# A nanobody against a PadR N-terminal domain

The binder covered a largely helical surface on a PadR-family transcription regulator N-terminal domain-containing protein. Aromatic and aliphatic side chains lined this surface, which was bordered by a short loop and the N-terminal tail. All structures and outcomes described here were computed, and none was measured experimentally.

Target sequence: MTLNRKFFLGFIRIHILHKASQGEIYGVQMIKELENHGYEVSPGTMYPILHALEREGFLKSRKENVQGKIRKYYRITGKGQKILTESRKKVSELTREIMV

Starting nanobody: QVQLQESGGGLVQAGDSLRLSCTTSGSIDRLILVGWFRQAPGEEREFGASILWFGMTVYADSVKGRFTISRDNAKNTVYLQMNSLKAEDTAVYYCAALYPVDKDYSSIKVYWGQGTQVTVSS

A model of the two together, with the target as the first chain:
Amino acid sequence: MTLNRKFFLGFIRIHILHKASQGEIYGVQMIKELENHGYEVSPGTMYPILHALEREGFLKSRKENVQGKIRKYYRITGKGQKILTESRKKVSELTREIMV
Amino acid sequence: QVQLQESGGGLVQAGDSLRLSCTTSGSIDRLILVGWFRQAPGEEREFGASILWFGMTVYADSVKGRFTISRDNAKNTVYLQMNSLKAEDTAVYYCAALYPVDKDYSSIKVYWGQGTQVTVSS
Repeated sequence: MTLNRKFFLGFIRIHILHKASQGEIYGVQMIKELENHGYEVSPGTMYPILHALEREGFLKSRKENVQGKIRKYYRITGKGQKILTESRKKVSELTREIMV
Repeated sequence: QVQLQESGGGLVQAGDSLRLSCTTSGSIDRLILVGWFRQAPGEEREFGASILWFGMTVYADSVKGRFTISRDNAKNTVYLQMNSLKAEDTAVYYCAALYPVDKDYSSIKVYWGQGTQVTVSS
């Protein structure tokens, strides 16, 4: 069975929410974490996902000056935590359909 | 191409614990998820548990609280710790993985292990 990029991007959204539930995150961190797992995700893919998650109310950002550069940190919201919990059920359903 | 091999099955008594292992031929960091399924005679294959590359775990209601999925990246191995085993847990247990075939993730494949028998006697 062959799945498309849209399906993979769904897992990236869940990954971001999962990491954000454990502490604040930022774009370069998430790109590096995916790279360490062998997944090449460009800033042009990552930052739109982060912005969308914030627009949907799942993440909230703050800005901090780090060595003269502005860095945007994201934290998970209560709404984001609910979606993360629901995503576990969706992963279970997809796993059943894809693997059986 | 990914190869999966289960081990750790056997015959145990109700109430016992058993740990299954699924060893992969490549780094488990590169797998989207690894899951455990089981199939009792005459029944359809049933989802049990899965773990995603970033550590999130998912369980079927039938095993939640009794089974724990975990992984050891250094050993390229995913474990299923099965506690408080019951006769109805008797099945062949399969591990399966989702693997991206290419770097842009336009193609993802499913790989299955051969299965390991777990028999729980009352």

Residues are numbered sequentially along each chain, without an antibody numbering scheme. Each variant was made from the running best, initially the starting nanobody, and compared with it.

## Leu31 to Phe

Leu31, in the binder's CDR1, made a backbone hydrogen bond to target Tyr39. The predicted affinity conferred by Phe roughly equalled that of the running best. The bond survived, as suits a contact that needs no particular side chain, and the change was not kept.

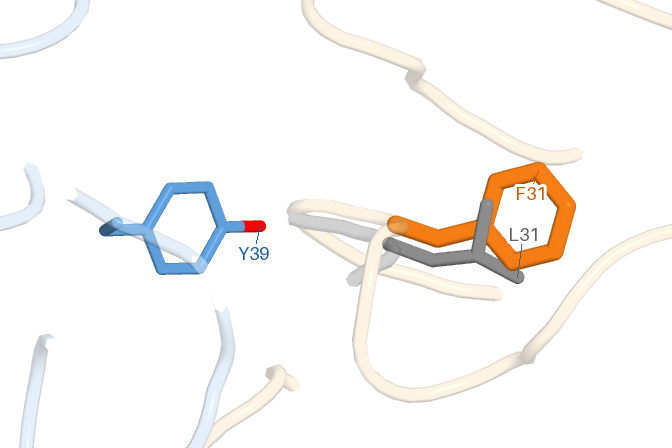
Leu31 to Phe beside target Tyr39, with the old side chain gray, the new one orange and target residues blue. Throughout, dashed lines are the polar contacts of just the one model drawn; the discussion ignores those that don't recur across predictions.

## Ser107 to Asp

Binder Ser107, in CDR3, grazed target Thr2 and Leu3. The Asp variant showed essentially unchanged binding in the model. Asp only brushed Leu3, so its charge probably had little to attract or disturb. Ser stayed.

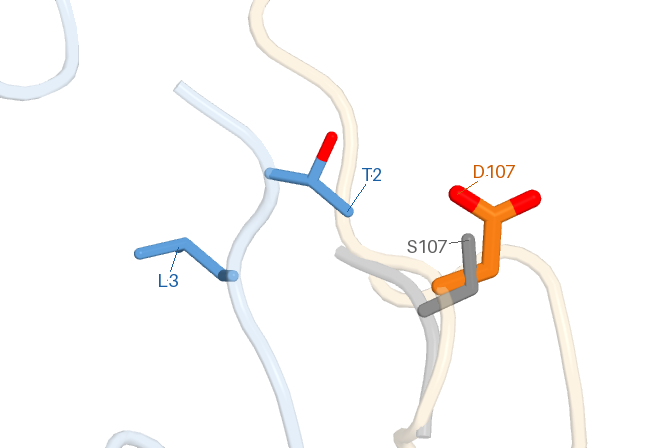
Ser107 to Asp, with target Thr2 and Leu3.

## Met56 to Leu and Ile108 to Val

Binder Met56, in CDR2, lay against target Ile14, His18 and Arg88, while Ile108, in CDR3, rested on target Leu3. For this variant, the predicted affinity declined. Leu56 retained only Arg88, and Val108 made no stable contact. Shorter reach at either position could have been responsible, and both changes were dropped.

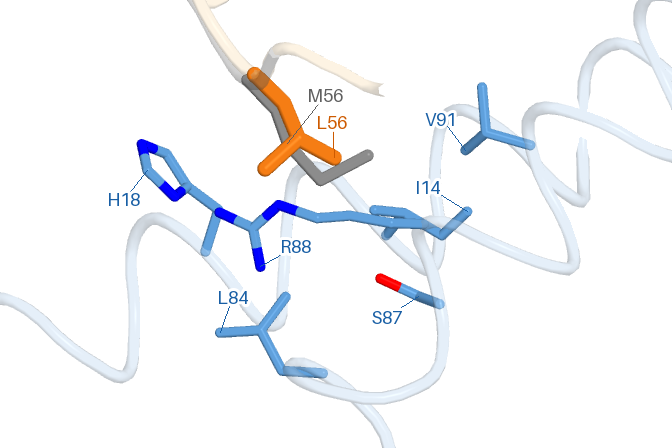
Met56 to Leu, with target residues including Ile14, His18 and Arg88.

## Trp53 to Glu

Binder Trp53, in CDR2, nestled among target Phe8, Phe11, His15, Leu34, His37 and Tyr39, and hydrogen-bonded to His15. The computed verdict on binding with Glu: greatly worsened. The variant could not be placed reliably on the target. A small carboxylate was probably a poor substitute for a broad indole ring in this aromatic pocket, and Trp stayed.

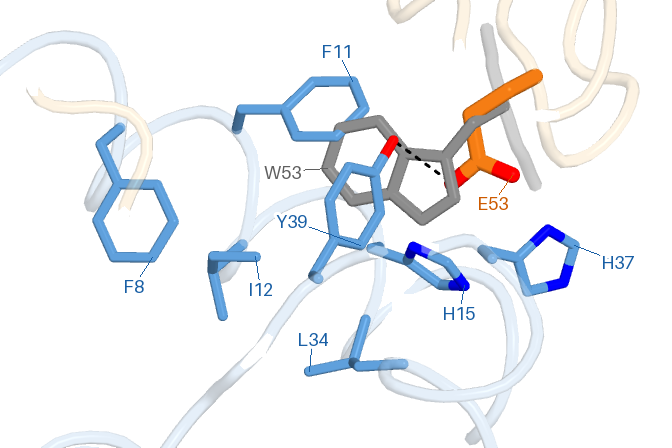
Trp53 to Glu, with target residues including Phe11, His15, Leu34 and Tyr39.

## Ile32 to Lys

Binder Ile32, in CDR1, sat against target Phe8 and Phe11 and made a backbone hydrogen bond to Tyr39. Predicted engagement of the target by the Lys variant waned sharply. No trustworthy binding arrangement emerged, and the change was discarded. Burying a charge against phenyl rings likely cost too much lost hydration.

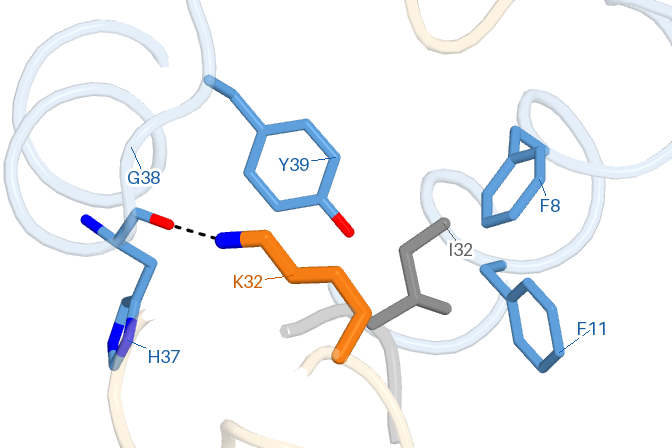
Ile32 to Lys, with target residues including Phe8, Phe11 and Tyr39.

## Asp29 to Leu and Ser106 to Thr

Binder Asp29, in CDR1, leaned on target His37, while Ser106, in CDR3, skimmed the target's tail from Thr2 to Arg5. The predicted affinity conferred by the pair exceeded that of the running best, and both changes were carried forward.

Leu29 lightly touched target His37 and Tyr39, and Thr106 brushed Leu3, Asn4 and Arg5. Elsewhere, binder Ile32 gained packing on target Tyr39 and binder Leu98 on target Leu3, although contacts with target Phe8 and Phe11 were lost. Less polar edges may have helped the loops settle, but neither change was tested alone.

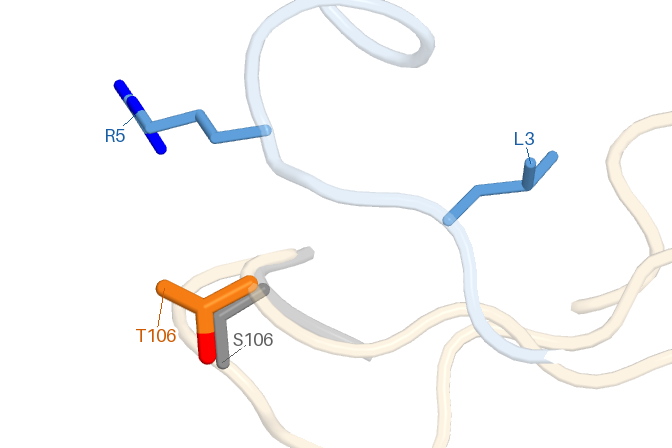
Ser106 to Thr, with target Leu3 and Arg5.

## Leu31 to Ile and Leu33 to Glu

In the binder's CDR1, Leu31 now only grazed target Tyr39, and Leu33 rested on target Thr95. This variant showed much poorer predicted binding and was set aside.

Ile31 still grazed Tyr39, while Glu33 hydrogen-bonded to Thr95 and also reached target Met99. Binder Leu98 lost packing, and binder Tyr105 lost its bond to the backbone of target Glu40. A charge near nonpolar surface may have cost more than the new bond repaid, though Ile31 could also have contributed.

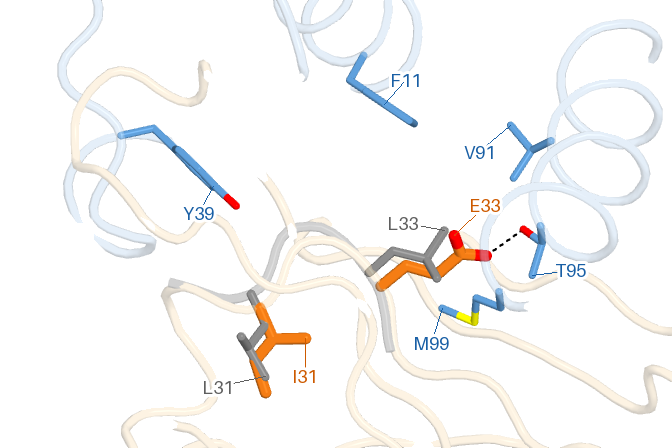
Leu33 to Glu and Leu31 to Ile, with target residues including Tyr39, Thr95 and Met99.

## Ile32 to Leu

Binder Ile32 contacted target Phe8, Phe11 and Tyr39, with a backbone hydrogen bond to the last. For the Leu variant, the modelled affinity declined, so Ile stayed. Leu kept its packing on Phe8 and Tyr39 but lost Phe11 and the bond. Taken with the Lys result, this suggested that the site needed the shape of Ile as well as its hydrophobicity.

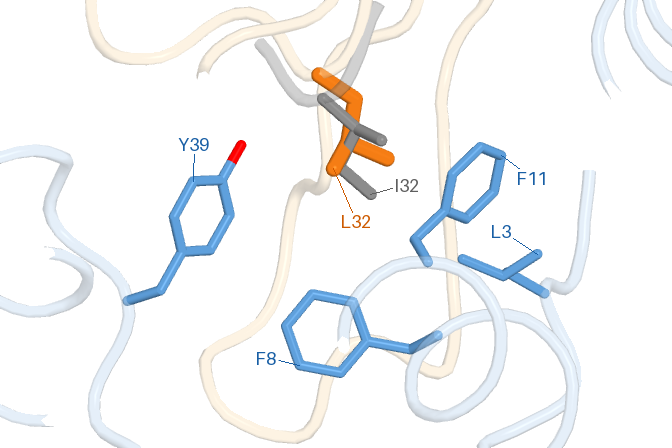
Ile32 to Leu, with target Leu3, Phe8, Phe11 and Tyr39.

## Tyr105 to Phe

Binder Tyr105, in CDR3, lay against target Phe8 and Tyr39 and hydrogen-bonded to the backbone of Glu40. The predicted binding verdict for Phe: worsened. The ring kept its packing, but the bond went with the hydroxyl, and binder Leu98 and Asp104 also lost contacts. A wholly nonpolar side chain may have suited this site less well, and Tyr was retained.

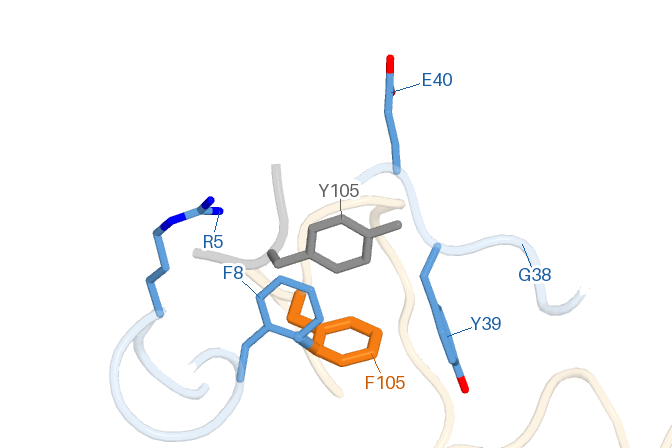
Tyr105 to Phe, with target residues including Phe8, Tyr39 and Glu40.

## Tyr105 to Asn

The same binder tyrosine, spanning target Phe8, Tyr39 and Glu40, was next replaced by Asn. Modelled engagement of the target persisted about unchanged, and the change was not adopted. Asn touched only Phe8 and also lacked the Glu40 bond, so losing that bond could not by itself explain the Phe result. Polarity may have mattered, but the contacts left this unresolved.

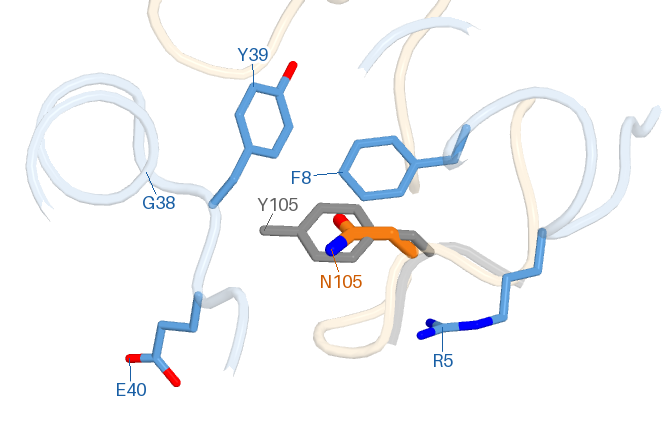
Tyr105 to Asn, with target residues including Phe8, Tyr39 and Glu40.

## Leu31 to Ile and Trp53 to Met

Binder Leu31 brushed target Tyr39, while Trp53 filled the pocket formed by target Phe11, Ile12, His15, Leu34, His37 and Tyr39. The predicted affinity conferred by these changes trailed that of the running best by far, and neither was kept.

Ile31 still brushed Tyr39. Met53 touched target Phe8 and Tyr39 and made a backbone bond to His37, but lost the His15 hydrogen bond. Binder Phe54 shifted from target Ile14 and His18 toward Leu34 and His37. Loss of the indole plausibly unsettled CDR2, consistent with the Glu result, although Ile31 prevented a clean attribution.

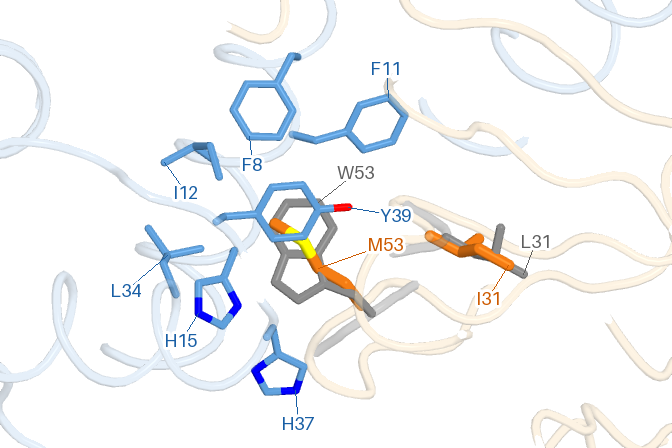
Trp53 to Met and Leu31 to Ile, with target residues including Phe11, His15, His37 and Tyr39.

## Lys109 to Leu

Binder Lys109, in CDR3, made glancing contact with target Met1 and Thr2. The Leu variant showed poorer computed binding, and Lys stayed. Leu only grazed Met1, while binder Ile108 lost its backbone bond with target Leu3 and binder Leu98 lost target Leu3 and Phe11. The cost may therefore have come indirectly, through the position of the loop.

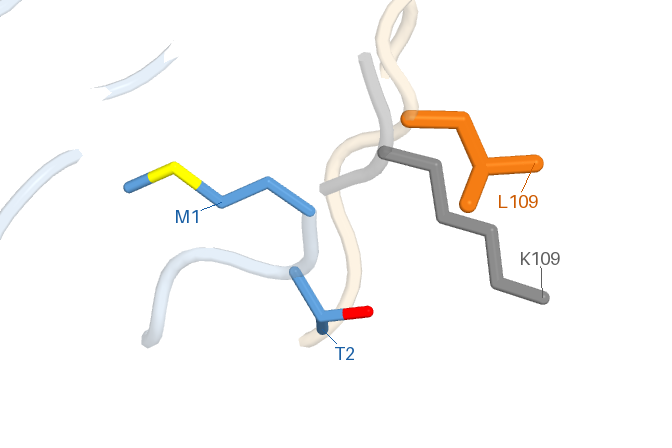
Lys109 to Leu, with target Met1 and Thr2.

## Ile108 to Phe

Binder Ile108 pressed against target Leu3 and Phe8 and shared a backbone hydrogen bond with Leu3. For the Phe variant, the predicted affinity improved, making it the running best.

Phe108 retained only the Leu3 packing, while binder Arg30 gained packing and a hydrogen bond with target Gly38. A larger nonpolar face may have covered Leu3 better, but the local contacts did not clearly explain the gain.

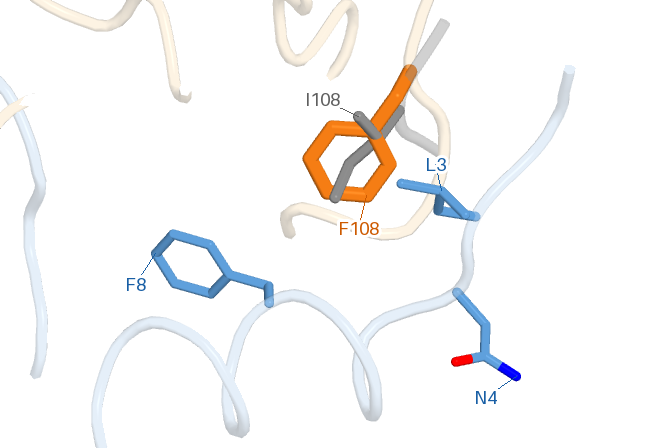
Ile108 to Phe, with target Leu3, Asn4 and Phe8.

## Leu33 to Arg and Phe108 to Trp

Binder Leu33 lightly touched target Thr95, and binder Phe108 rested on target Leu3. The modelled binding verdict for the pair: greatly worsened. The complex could not be modelled with confidence, and both changes were dropped. Charge at position 33, excess bulk at 108, or both could have been responsible.

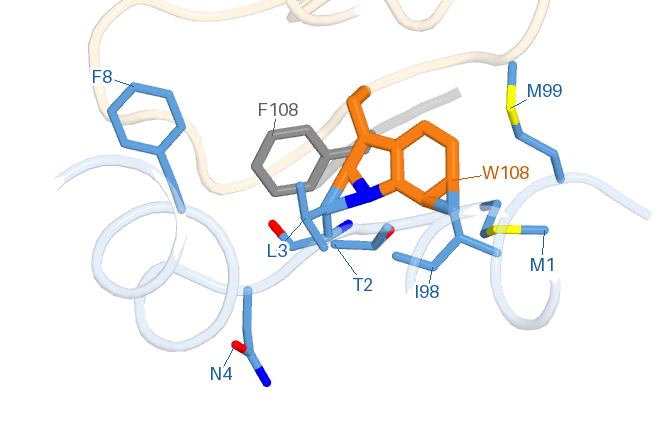
Phe108 to Trp, with target residues including Leu3, Phe8, Ile98 and Met99.

## Leu31 to Thr and Val110 to Tyr

Binder Leu31 skimmed target Tyr39, and Val110, in CDR3, sat on target Ile98. Predicted engagement by this variant waned, so the running best stood. Thr31 made a backbone hydrogen bond to Tyr39, and Tyr110 still met Ile98. These contacts did not explain the decline or show which change caused it.

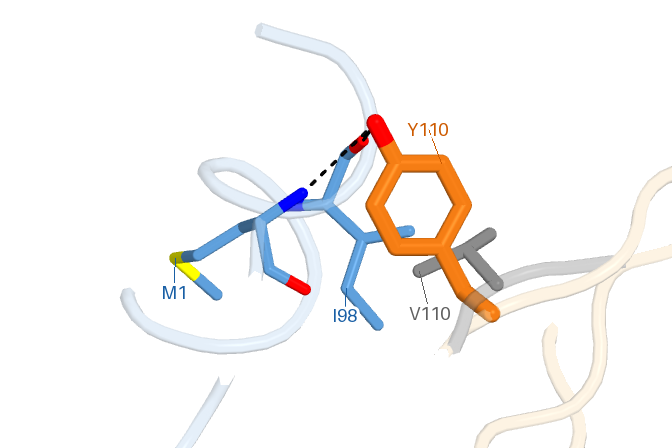
Val110 to Tyr, with target Met1 and Ile98.

## Pro100 to Val

Binder Pro100, in CDR3, was only just in contact with target Tyr39. The predicted affinity conferred by Val exceeded that of the running best, and the change was carried forward.

Val100 touched Tyr39 just as lightly. Binder Arg30 exchanged its backbone bond to that residue for packing, and binder Val110 lost target Ile98. Removing proline's backbone constraint may have let CDR3 sit more comfortably, though the contacts offered no direct explanation.

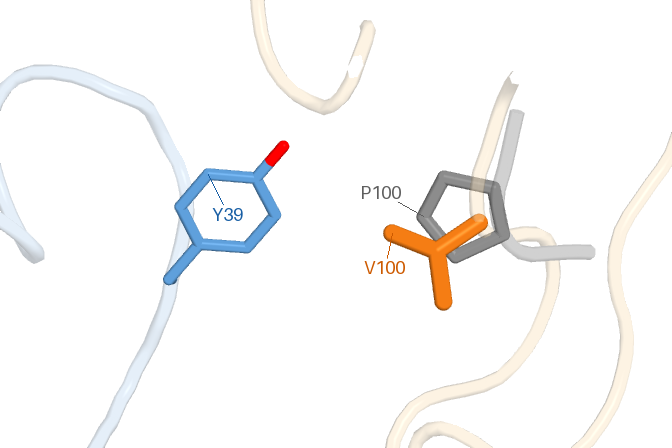
Pro100 to Val, with target Tyr39.

## Tyr105 to Phe, with Phe108 and Val100 present

Binder Tyr105 still lay against target Phe8 and Tyr39 and bonded to the Glu40 backbone. This time the Phe variant showed much poorer predicted binding, and Tyr stayed. The ring packing survived without the bond, while binder Arg30 lost contacts with target His37, Gly38 and Tyr39. The larger penalty suggested that the effect depended on the surrounding loops.

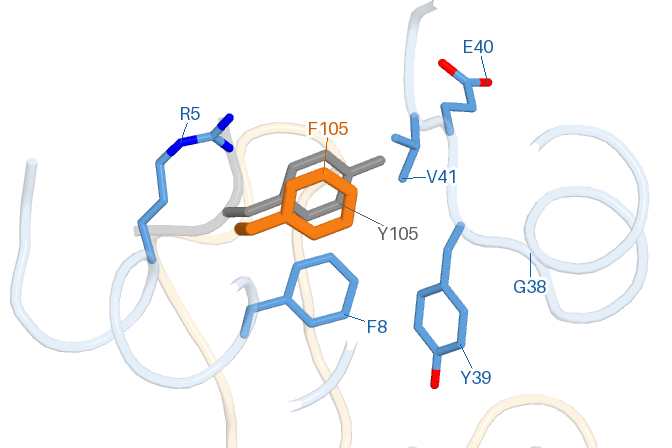
Tyr105 to Phe, with target residues including Phe8, Gly38, Tyr39 and Glu40.

## The final design

The best design combined Asp29 to Leu, Pro100 to Val, Ser106 to Thr and Ile108 to Phe. It was predicted to bind far better than the starting nanobody, with a confidently modelled interface.

Final sequence: QVQLQESGGGLVQAGDSLRLSCTTSGSILRLILVGWFRQAPGEEREFGASILWFGMTVYADSVKGRFTISRDNAKNTVYLQMNSLKAEDTAVYYCAALYVVDKDYTSFKVYWGQGTQVTVSS

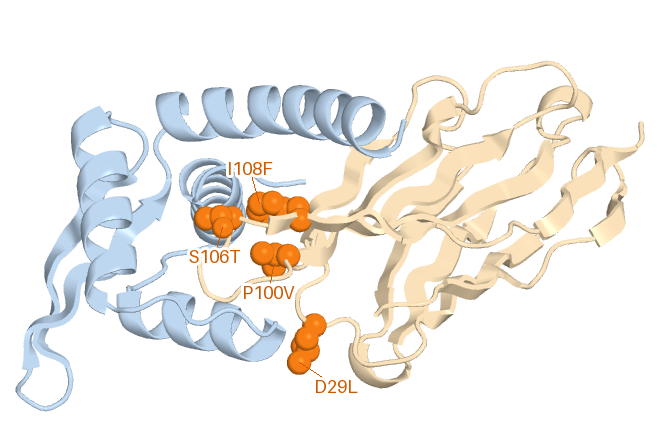
The whole final complex, with the target pale blue, the binder pale orange and side chains that differ from the start as orange spheres.

## What this target wants from a binder

The predictions favor a hydrophobic core, with binder Trp53 filling the pocket around target Phe11, His15 and Tyr39, and Ile32 lying against Phe11. In the final model, binder Phe54 and Met56 covered target Ile14 and His18, while binder Phe37, Ala96, Val110 and Trp112 surrounded target Met99. Their individual contributions were not isolated.

Around that core, the predictions favor binder Phe108 against target Leu3, Val over Pro at 100, and Leu29 with Thr106 as a pair. Position 105 appears to suit a side chain with a polar group, Tyr or, in the one background tested, Asn. Phe31 and Asp107 were tolerated without predicted benefit.

The models argue against charge at binder positions 32 and 53, and against Leu32, Phe105 and Leu109. Charge at 33, shorter side chains at 56 and 108, Trp108, Tyr110, and Ile or Thr at 31 also warrant caution, although each was tested only alongside another change.